# Changing a nanobody against a Marinomonas OmpA family protein

The target is an OmpA family protein from Marinomonas, possibly a single domain of it.

Target sequence: MTLQGCPEESNSLLSMDMQILFKPNSYRVSPRFYGKIQQLADFLRSHPDTKVRIEGHTDNRGSAADNQQLSQDRAQAISDILIDKFKIASHRVTAIGYGDSQPVASNETPEGQMKNRRVVAEVLSNQTRQLKKWTIYSVDQDIQ

Starting nanobody, numbered sequentially along the chain: EVQLVESGGGLVQAGGSLRLSCVASGIIFSKDPMAWYRQPPGNERDWVATIVDGQTAYADSVKGRFTVSRDNAKNTLYLQMNSLEPEDTATYYCWDGKRKIWGQGTLVTVSS

Backbone model:
Amino acid sequence: MTLQGCPEESNSLLSMDMQILFKPNSYRVSPRFYGKIQQLADFLRSHPDTKVRIEGHTDNRGSAADNQQLSQDRAQAISDILIDKFKIASHRVTAIGYGDSQPVASNETPEGQMKNRRVVAEVLSNQTRQLKKWTIYSVDQDIQ
Amino acid sequence: EVQLVESGGGLVQAGGSLRLSCVASGIIFSKDPMAWYRQPPGNERDWVATIVDGQTAYADSVKGRFTVSRDNAKNTLYLQMNSLEPEDTATYYCWDGKRKIWGQGTLVTVSS
Repeated sequence: MTLQGCPEESNSLLSMDMQILFKPNSYRVSPRFYGKIQQLADFLRSHPDTKVRIEGHTDNRGSAADNQQLSQDRAQAISDILIDKFKIASHRVTAIGYGDSQPVASNETPEGQMKNRRVVAEVLSNQTRQLKKWTIYSVDQDIQ
Repeated sequence: EVQLVESGGGLVQAGGSLRLSCVASGIIFSKDPMAWYRQPPGNERDWVATIVDGQTAYADSVKGRFTVSRDNAKNTLYLQMNSLEPEDTATYYCWDGKRKIWGQGTLVTVSS
């Protein structure tokens, strides 16, 4: 069973390669990324029984309070684009920041820190919990 | 201007429970991200829990023991703290993520 016109939900995980340019300590989303966000919006429109949670994450550098606030703001920025630009109903979108509390790689290396600086879209079904993750990598702008 | 006032702190024995309240002086909407933070004595402020639109997130150190909730009719955010441990001793702060304002804090002391 697929989500395309079937009553049952698909458990397929879609991975979308997205580029997001955040300046340090910034939550502004570059318009170049809007096409990737549109792909998420198109999926949500095709599956009207779903909701999405936009999760913000950081590496462990800086204060925990600042990291939580930044991750919340970055998640909110993506959520606002879904709602305002792509007209997804606001009750279907939730933005929540986790700061540095949910690492996916070691914070002891620059490579692991890069993987931890991310925004994740998790799509959920109203009837059964279906996970569809959109990993949106958040990188601090390189000086070069 | 919206202000946040925390209450419900106090002295409690390890293993005990406490419920904190954070009352907003203005309307807080369910889509406004609200959070609890804590500052242990002599340490930086740490994140505890966030609630937005009925969805919640918790720091690993409190997961399964603390529950954040809100009552929109009363403009109030709650933190139910169970199975308290001495390391939970801190001043607890409410945070409104939409307006970016802090409450004044309420002290929780957990004794052995």

Every structure and binding effect described here comes from computation rather than measurement.

## Mutant 1: V52->W, Q55->S, W95->Y

Together, these changes make the modelled interaction much weaker than that of the starting design, our first incumbent. In that design's CDR2, V52 rests on target strand residues T94 and I96, and Q55 hydrogen-bonds to target R53. In CDR3, W95 lies against target Q69. The mutant has no reliable pose, so crowding by the new tryptophan and lost reach at 55 are only possible causes.

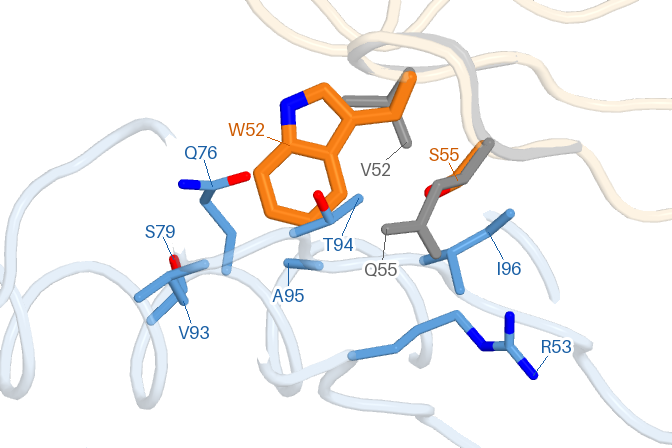
V52->W and Q55->S laid onto the incumbent's pose near target R53, T94 and I96, with old side chains gray, new ones orange and target residues blue. Dashes in these pictures mark polar contacts in a single prediction; the text counts only contacts that most of the models share.

## Mutant 2: K31->I, K100->N

The modelled interaction weakens sharply. The incumbent's K31, in CDR1, hydrogen-bonds to the backbone of target S90 and V93, while K100, in CDR3, forms a salt bridge with target D73. Isoleucine's side chain cannot donate hydrogen bonds and asparagine has no charge. Either loss could explain why the mutant cannot be placed with confidence.

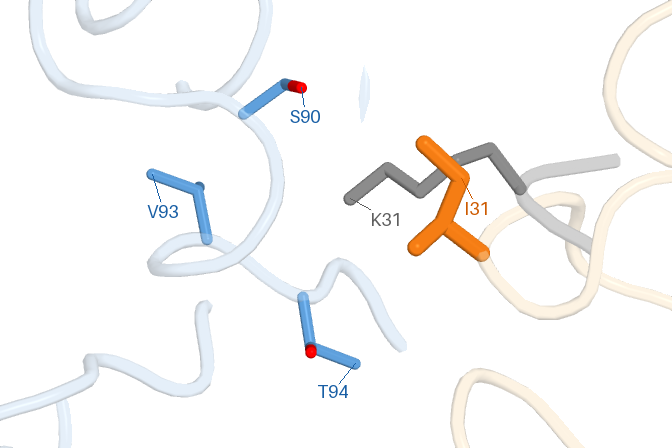
K31->I beside target S90, V93 and T94.

## Mutant 3: K31->Y, P33->Q

This CDR1 pair gives a far weaker modelled interaction. Tyrosine removes the amine that bonds to the backbone of target S90 and V93, and glutamine replaces a compact proline resting on target Q72. No dependable pose emerges, and the two effects cannot be separated.

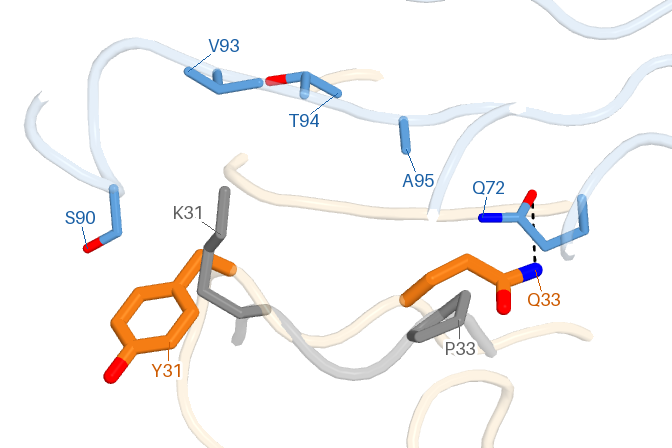
P33->Q and K31->Y with target Q72, S90, V93 and A95.

## Mutant 4: D53->S, T56->I

With these CDR2 changes, the modelled interaction gets weaker. The incumbent's D53 only grazes target H91, V93 and T94, and its T56 brushes target I96. Such faint contacts do not explain the loss, and the mutant's placement is uncertain.

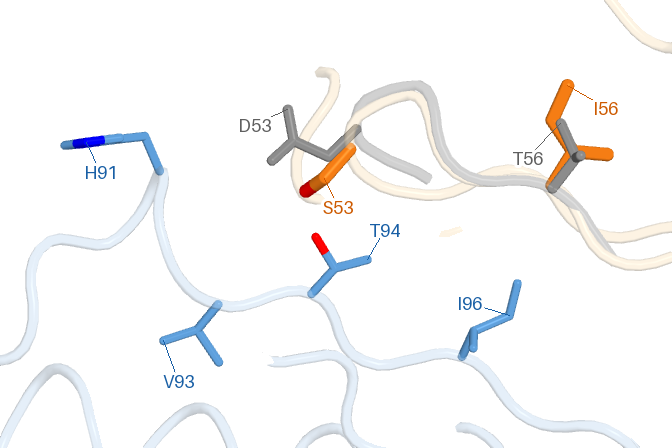
D53->S and T56->I laid onto the incumbent's pose near target H91, V93, T94 and I96.

## Mutant 5: P33->A

Alanine at 33 weakens the modelled interaction. Proline sits against target Q72 and also restricts the backbone of CDR1. In this design, the loop may depend on that packing or stiffness, although the mutant yields no trustworthy pose to check.

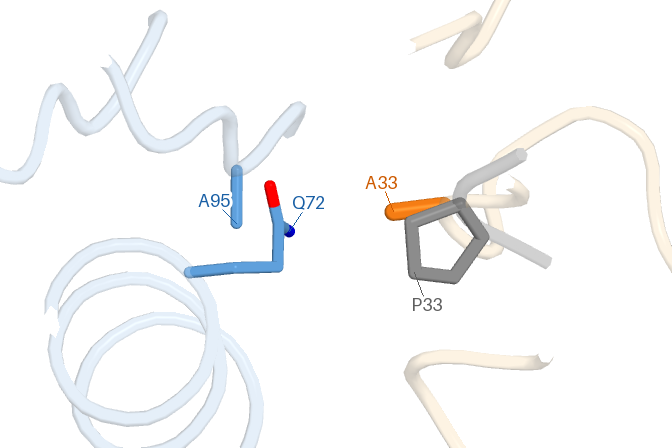
P33->A next to target Q72 and A95.

## Mutant 6: T50->F

This single change leaves the modelled interaction much weaker. T50, in CDR2, hydrogen-bonds to Q68 on a target helix. Phenylalanine replaces its hydroxyl with a large ring, and the pose becomes unreliable. A plausible reading is that the site has room only for a small side chain.

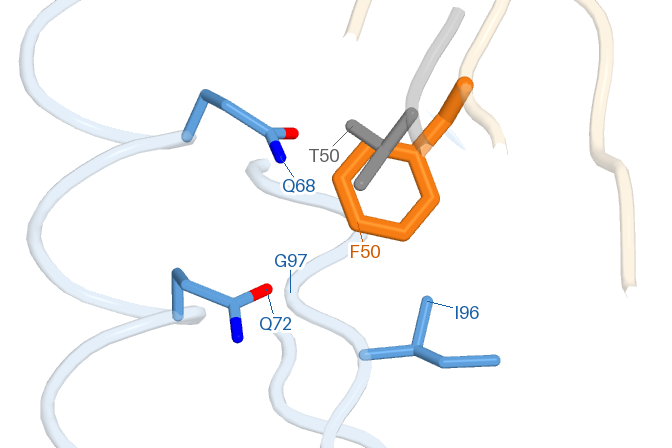
T50->F among target Q68, Q72, I96 and G97.

## Mutant 7: K31->R, D53->N, G97->Y

The modelled interaction gets much stronger, and this mutant becomes the incumbent. Where lysine bonded to the backbone of target S90 and V93, R31 instead forms a salt bridge with target D80 and leans on I83. N53 takes over those backbone bonds and also bonds to target T94, as its amide can donate hydrogen bonds that aspartate cannot. In CDR3, glycine had no lasting contact, whereas Y97 lies against target Q69 and Q72. All three changes look useful, but their shares of the gain are unknown.

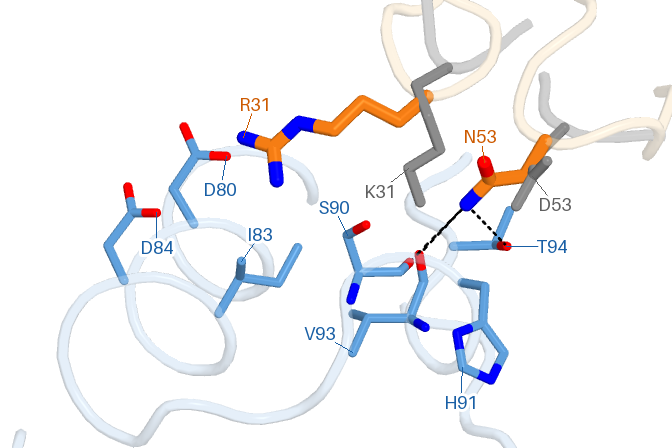
K31->R and D53->N with target D80, I83, S90, V93 and T94.

## Mutant 8: T50->E

Glutamate at 50 greatly weakens the modelled interaction. In the new incumbent, T50 only skims target Q68 and Q72, yet replacing it leaves no credible pose. Since both an aromatic and an acidic replacement fare badly, limited space seems a likelier cause than the loss of a particular bond.

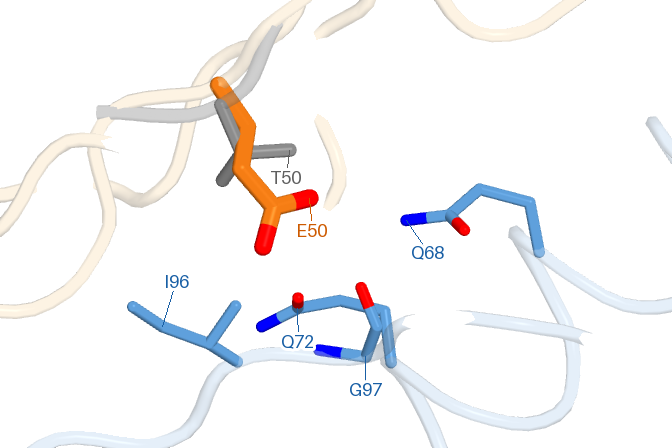
T50->E laid onto the incumbent's pose near target Q68, Q72 and I96.

## Mutant 9: F29->S, V52->A

A stronger modelled interaction results, so both changes are carried forward. Position 29, in CDR1, has no persistent target contact before or after. A52 gives up valine's packing on target I96 and just brushes T94 and A95. Elsewhere, R31 gains packing on target S90 and N53 bonds to the backbone of target H91, while framework Y37 loses its packing on target Q68. A smaller residue at 52 may let CDR2 settle better, though S29 could contribute indirectly.

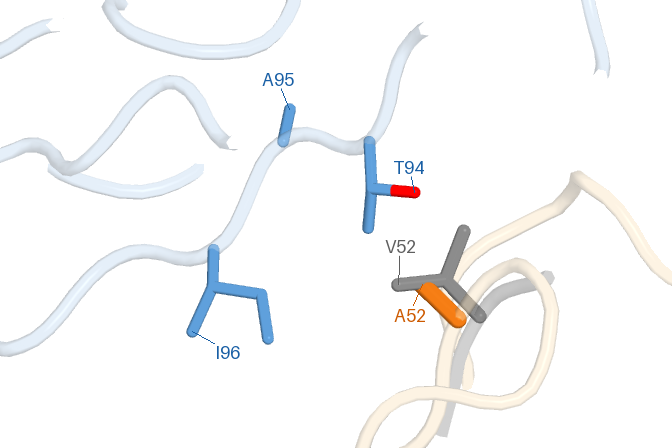
V52->A beside target T94, A95 and I96.

## Mutant 10: Q55->E

The modelled interaction is essentially unchanged, and the incumbent stays. Q55 hydrogen-bonds to target R53 and T94. Glutamate forms a salt bridge with R53 and still rests on T94, but loses the hydrogen bond to it. The nanobody's N53 also loses its bond to the backbone of target H91. These losses may cancel the benefit of pairing the charges.

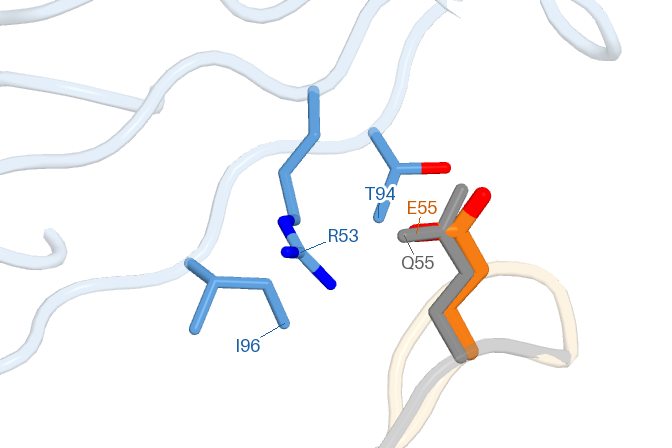
Q55->E with target R53, T94 and I96.

## Mutant 11: P33->T, T50->Y, K100->L

Here the modelled interaction becomes far weaker. The incumbent's P33 lightly touches target Q72 and Q76, and its T50 lightly touches Q68 and Q72. The mutant has no reliable pose. Tyrosine adds bulk at 50, and leucine cannot replace the salt bridge from K100 to target D73, so there is more than one likely cause.

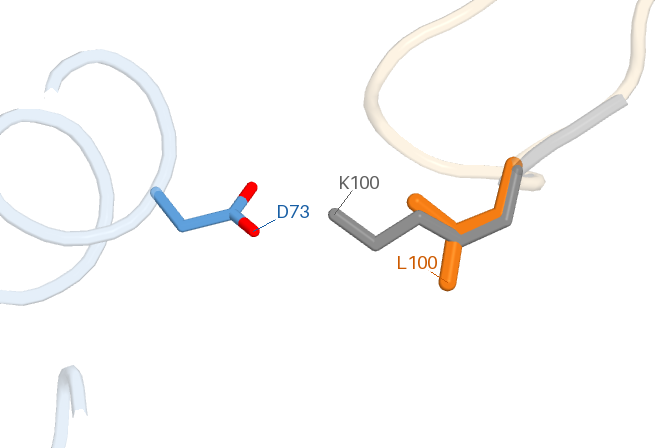
K100->L laid onto the incumbent's pose beside target D73.

## Mutant 12: R31->F, N53->L

The modelled interaction loses much of its strength. In this incumbent, R31 hydrogen-bonds to target S90, while N53 bonds to T94 and the backbone of S90, H91 and V93. Neither hydrophobic replacement can make those side-chain bonds, and the placement becomes uncertain. Covering polar backbone groups without offering them partners is probably costly.

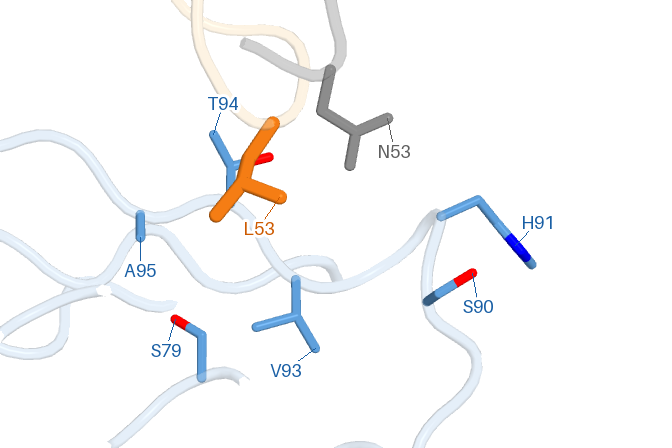
N53->L laid onto the incumbent's pose near target S90, H91, V93 and T94.

## Mutant 13: P33->A

On the present incumbent, this change strengthens the modelled interaction and is kept. Proline only grazes target Q72 and Q76, and alanine grazes just Q72, so contacts do not explain the gain. The same change was unfavorable in mutant 5, where proline packed more closely. The intervening changes may have altered what CDR1 needs, which shows why a substitution must be judged in its current background.

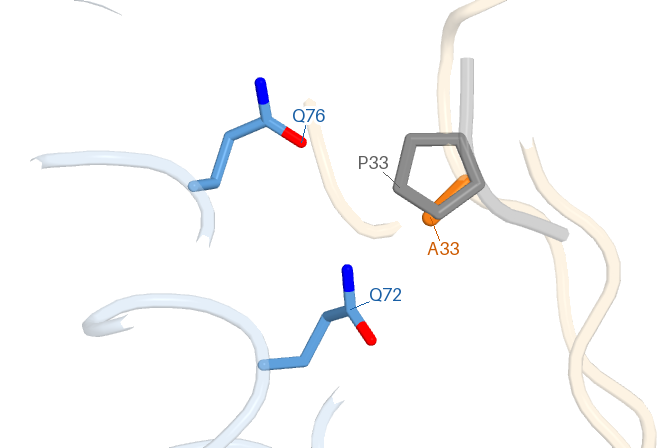
P33->A next to target Q72 and Q76.

## Mutant 14: R31->D, Q55->D, Y97->Q

This combination weakens the modelled interaction. With A33 in place, R31 pairs with target D80 and rests on I83 and S90, whereas D31 only hydrogen-bonds to S90. D55 forms a salt bridge with target R53 but loses the hydrogen bond to T94. Q97 still lies on target Q72 and bonds to D73 and the backbone of Q69. The new polar contacts apparently do not make up for the losses, of which the charge reversal near D80 is one suspect.

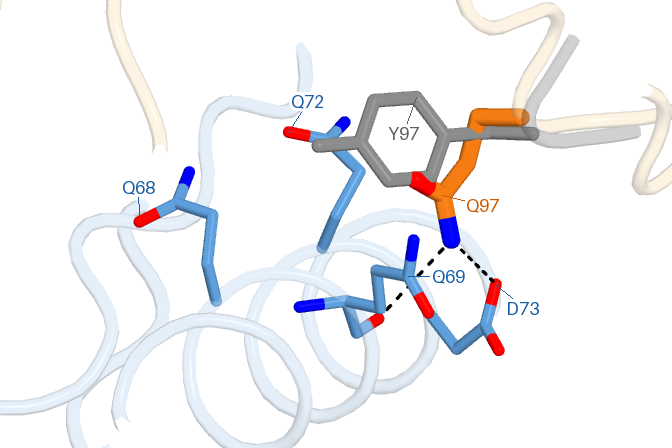
Y97->Q with target Q68, Q69, Q72 and D73.

## Mutant 15: A33->L

Leucine at 33 makes the modelled interaction much weaker. Like alanine, it merely brushes target Q72, adding a faint touch on A95. Elsewhere, Y97 loses its packing on target Q69 and gains a hydrogen bond to D73, while framework W47 picks up target Y98. The extra bulk may shift how the nanobody sits, though these contacts hardly explain so large a loss.

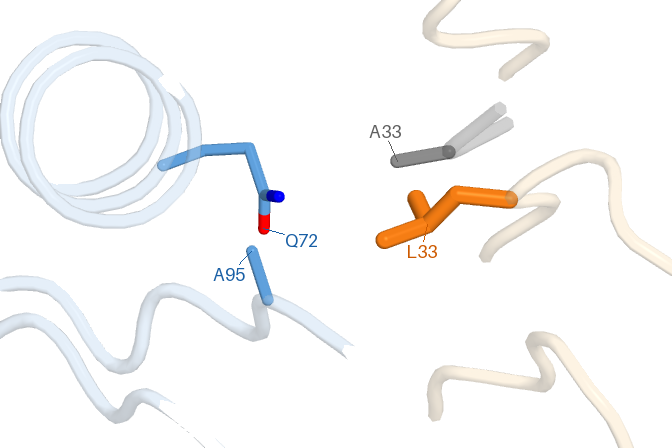
A33->L beside target Q72 and A95.

## Mutant 16: A33->R, Y97->G

A much weaker modelled interaction follows. Arginine puts a long, charged side chain where alanine just reaches target Q72, and glycine removes the ring lying on target Q69 and Q72. With no dependable pose, crowding at 33 and lost packing at 97 both remain possible.

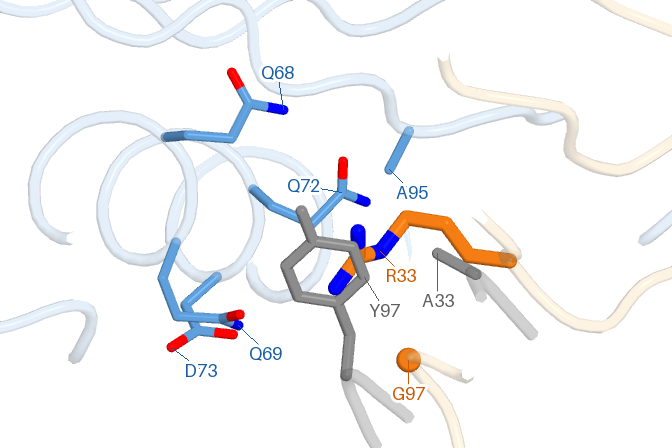
A33->R and Y97->G with target Q69, Q72, D73 and A95.

## Mutant 17: A52->L, N53->V, Y97->L

The modelled interaction falls far below the incumbent's, and no convincing pose is found. Leucine enlarges position 52, where alanine skims target T94, A95 and I96. Valine cannot reproduce the bonds from N53 to target T94 and the backbone of H91 and V93. L97 lacks the flat ring that covers target Q69 and Q72. Any of these could contribute.

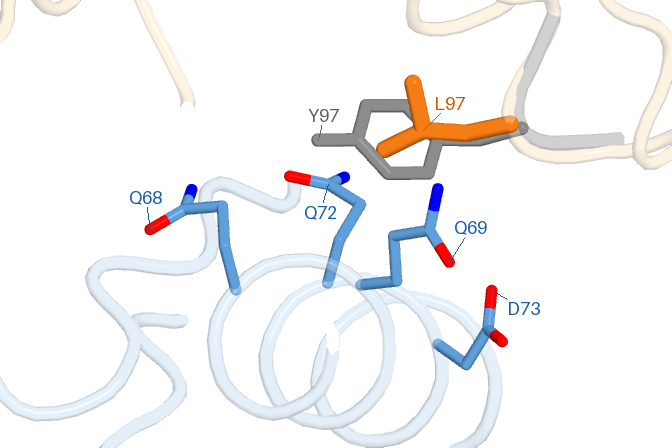
Y97->L laid onto the incumbent's pose near target Q68, Q69, Q72 and D73.

## Mutant 18: Q55->N, W95->L

These changes weaken the modelled interaction. The shorter N55 keeps glutamine's bonding and packing with target T94 but no longer bonds to target R53. L95 still rests on target Q69, with a smaller surface than tryptophan offers. Reduced reach, reduced coverage or both may be responsible.

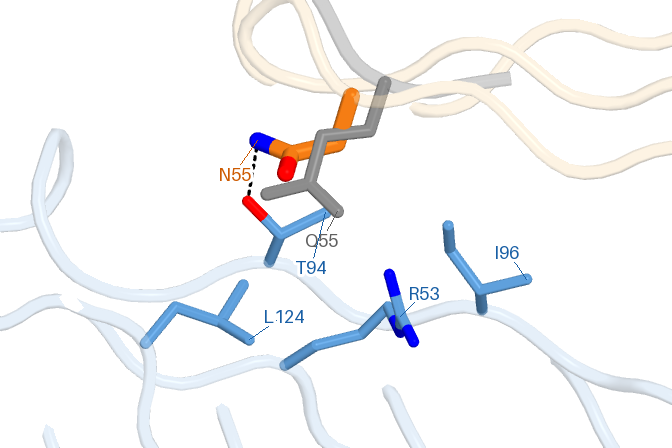
Q55->N with target R53, T94 and I96.

## The resulting design

The best design overall is mutant 13, which carries F29->S, K31->R, P33->A, V52->A, D53->N and G97->Y. Its interface is predicted with confidence, and its modelled interaction is much stronger than the starting design's.

Final sequence: EVQLVESGGGLVQAGGSLRLSCVASGIISSRDAMAWYRQPPGNERDWVATIANGQTAYADSVKGRFTVSRDNAKNTLYLQMNSLEPEDTATYYCWDYKRKIWGQGTLVTVSS

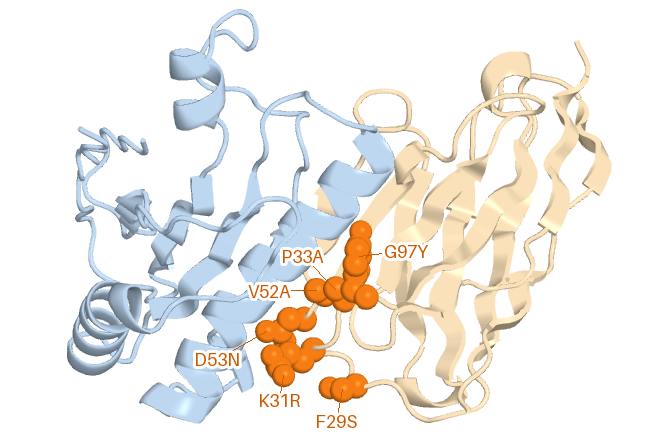
The final complex, with the target pale blue, the nanobody pale orange and side chains that differ from the start as orange spheres.

## What this target wants from a binder

Around the target's strands, the predictions favor polar side chains with suitable reach. Nanobody N53 bonds to target T94 and the backbone of H91 and V93. At 55, glutamine and glutamate serve about equally well against target R53. Nearby, R31 supplies a positive charge for target D80 and packs on I83 and S90.

Along the helical stretch from target A65 to D73, the favored design uses aromatic surfaces. Framework Y37 covers A65, Q68 and Q69, with W47 on Q68, W95 on Q69, and Y97 on Q69 and Q72. K100 adds a salt bridge to target D73, while nanobody A57 rests on loop residue Y98 of the target.

The predictions also favor small residues at nanobody positions 33, 50 and 52, with alanine at 33 helping only after other changes. They argue most directly against enlarging 33 or 50, where single changes are costly. Bulk at 52, hydrophobic residues at 31 or 53, loss of positive charge at 31 or 100, and removal of the rings at 95 or 97 also look worth avoiding, although that evidence comes from combined changes.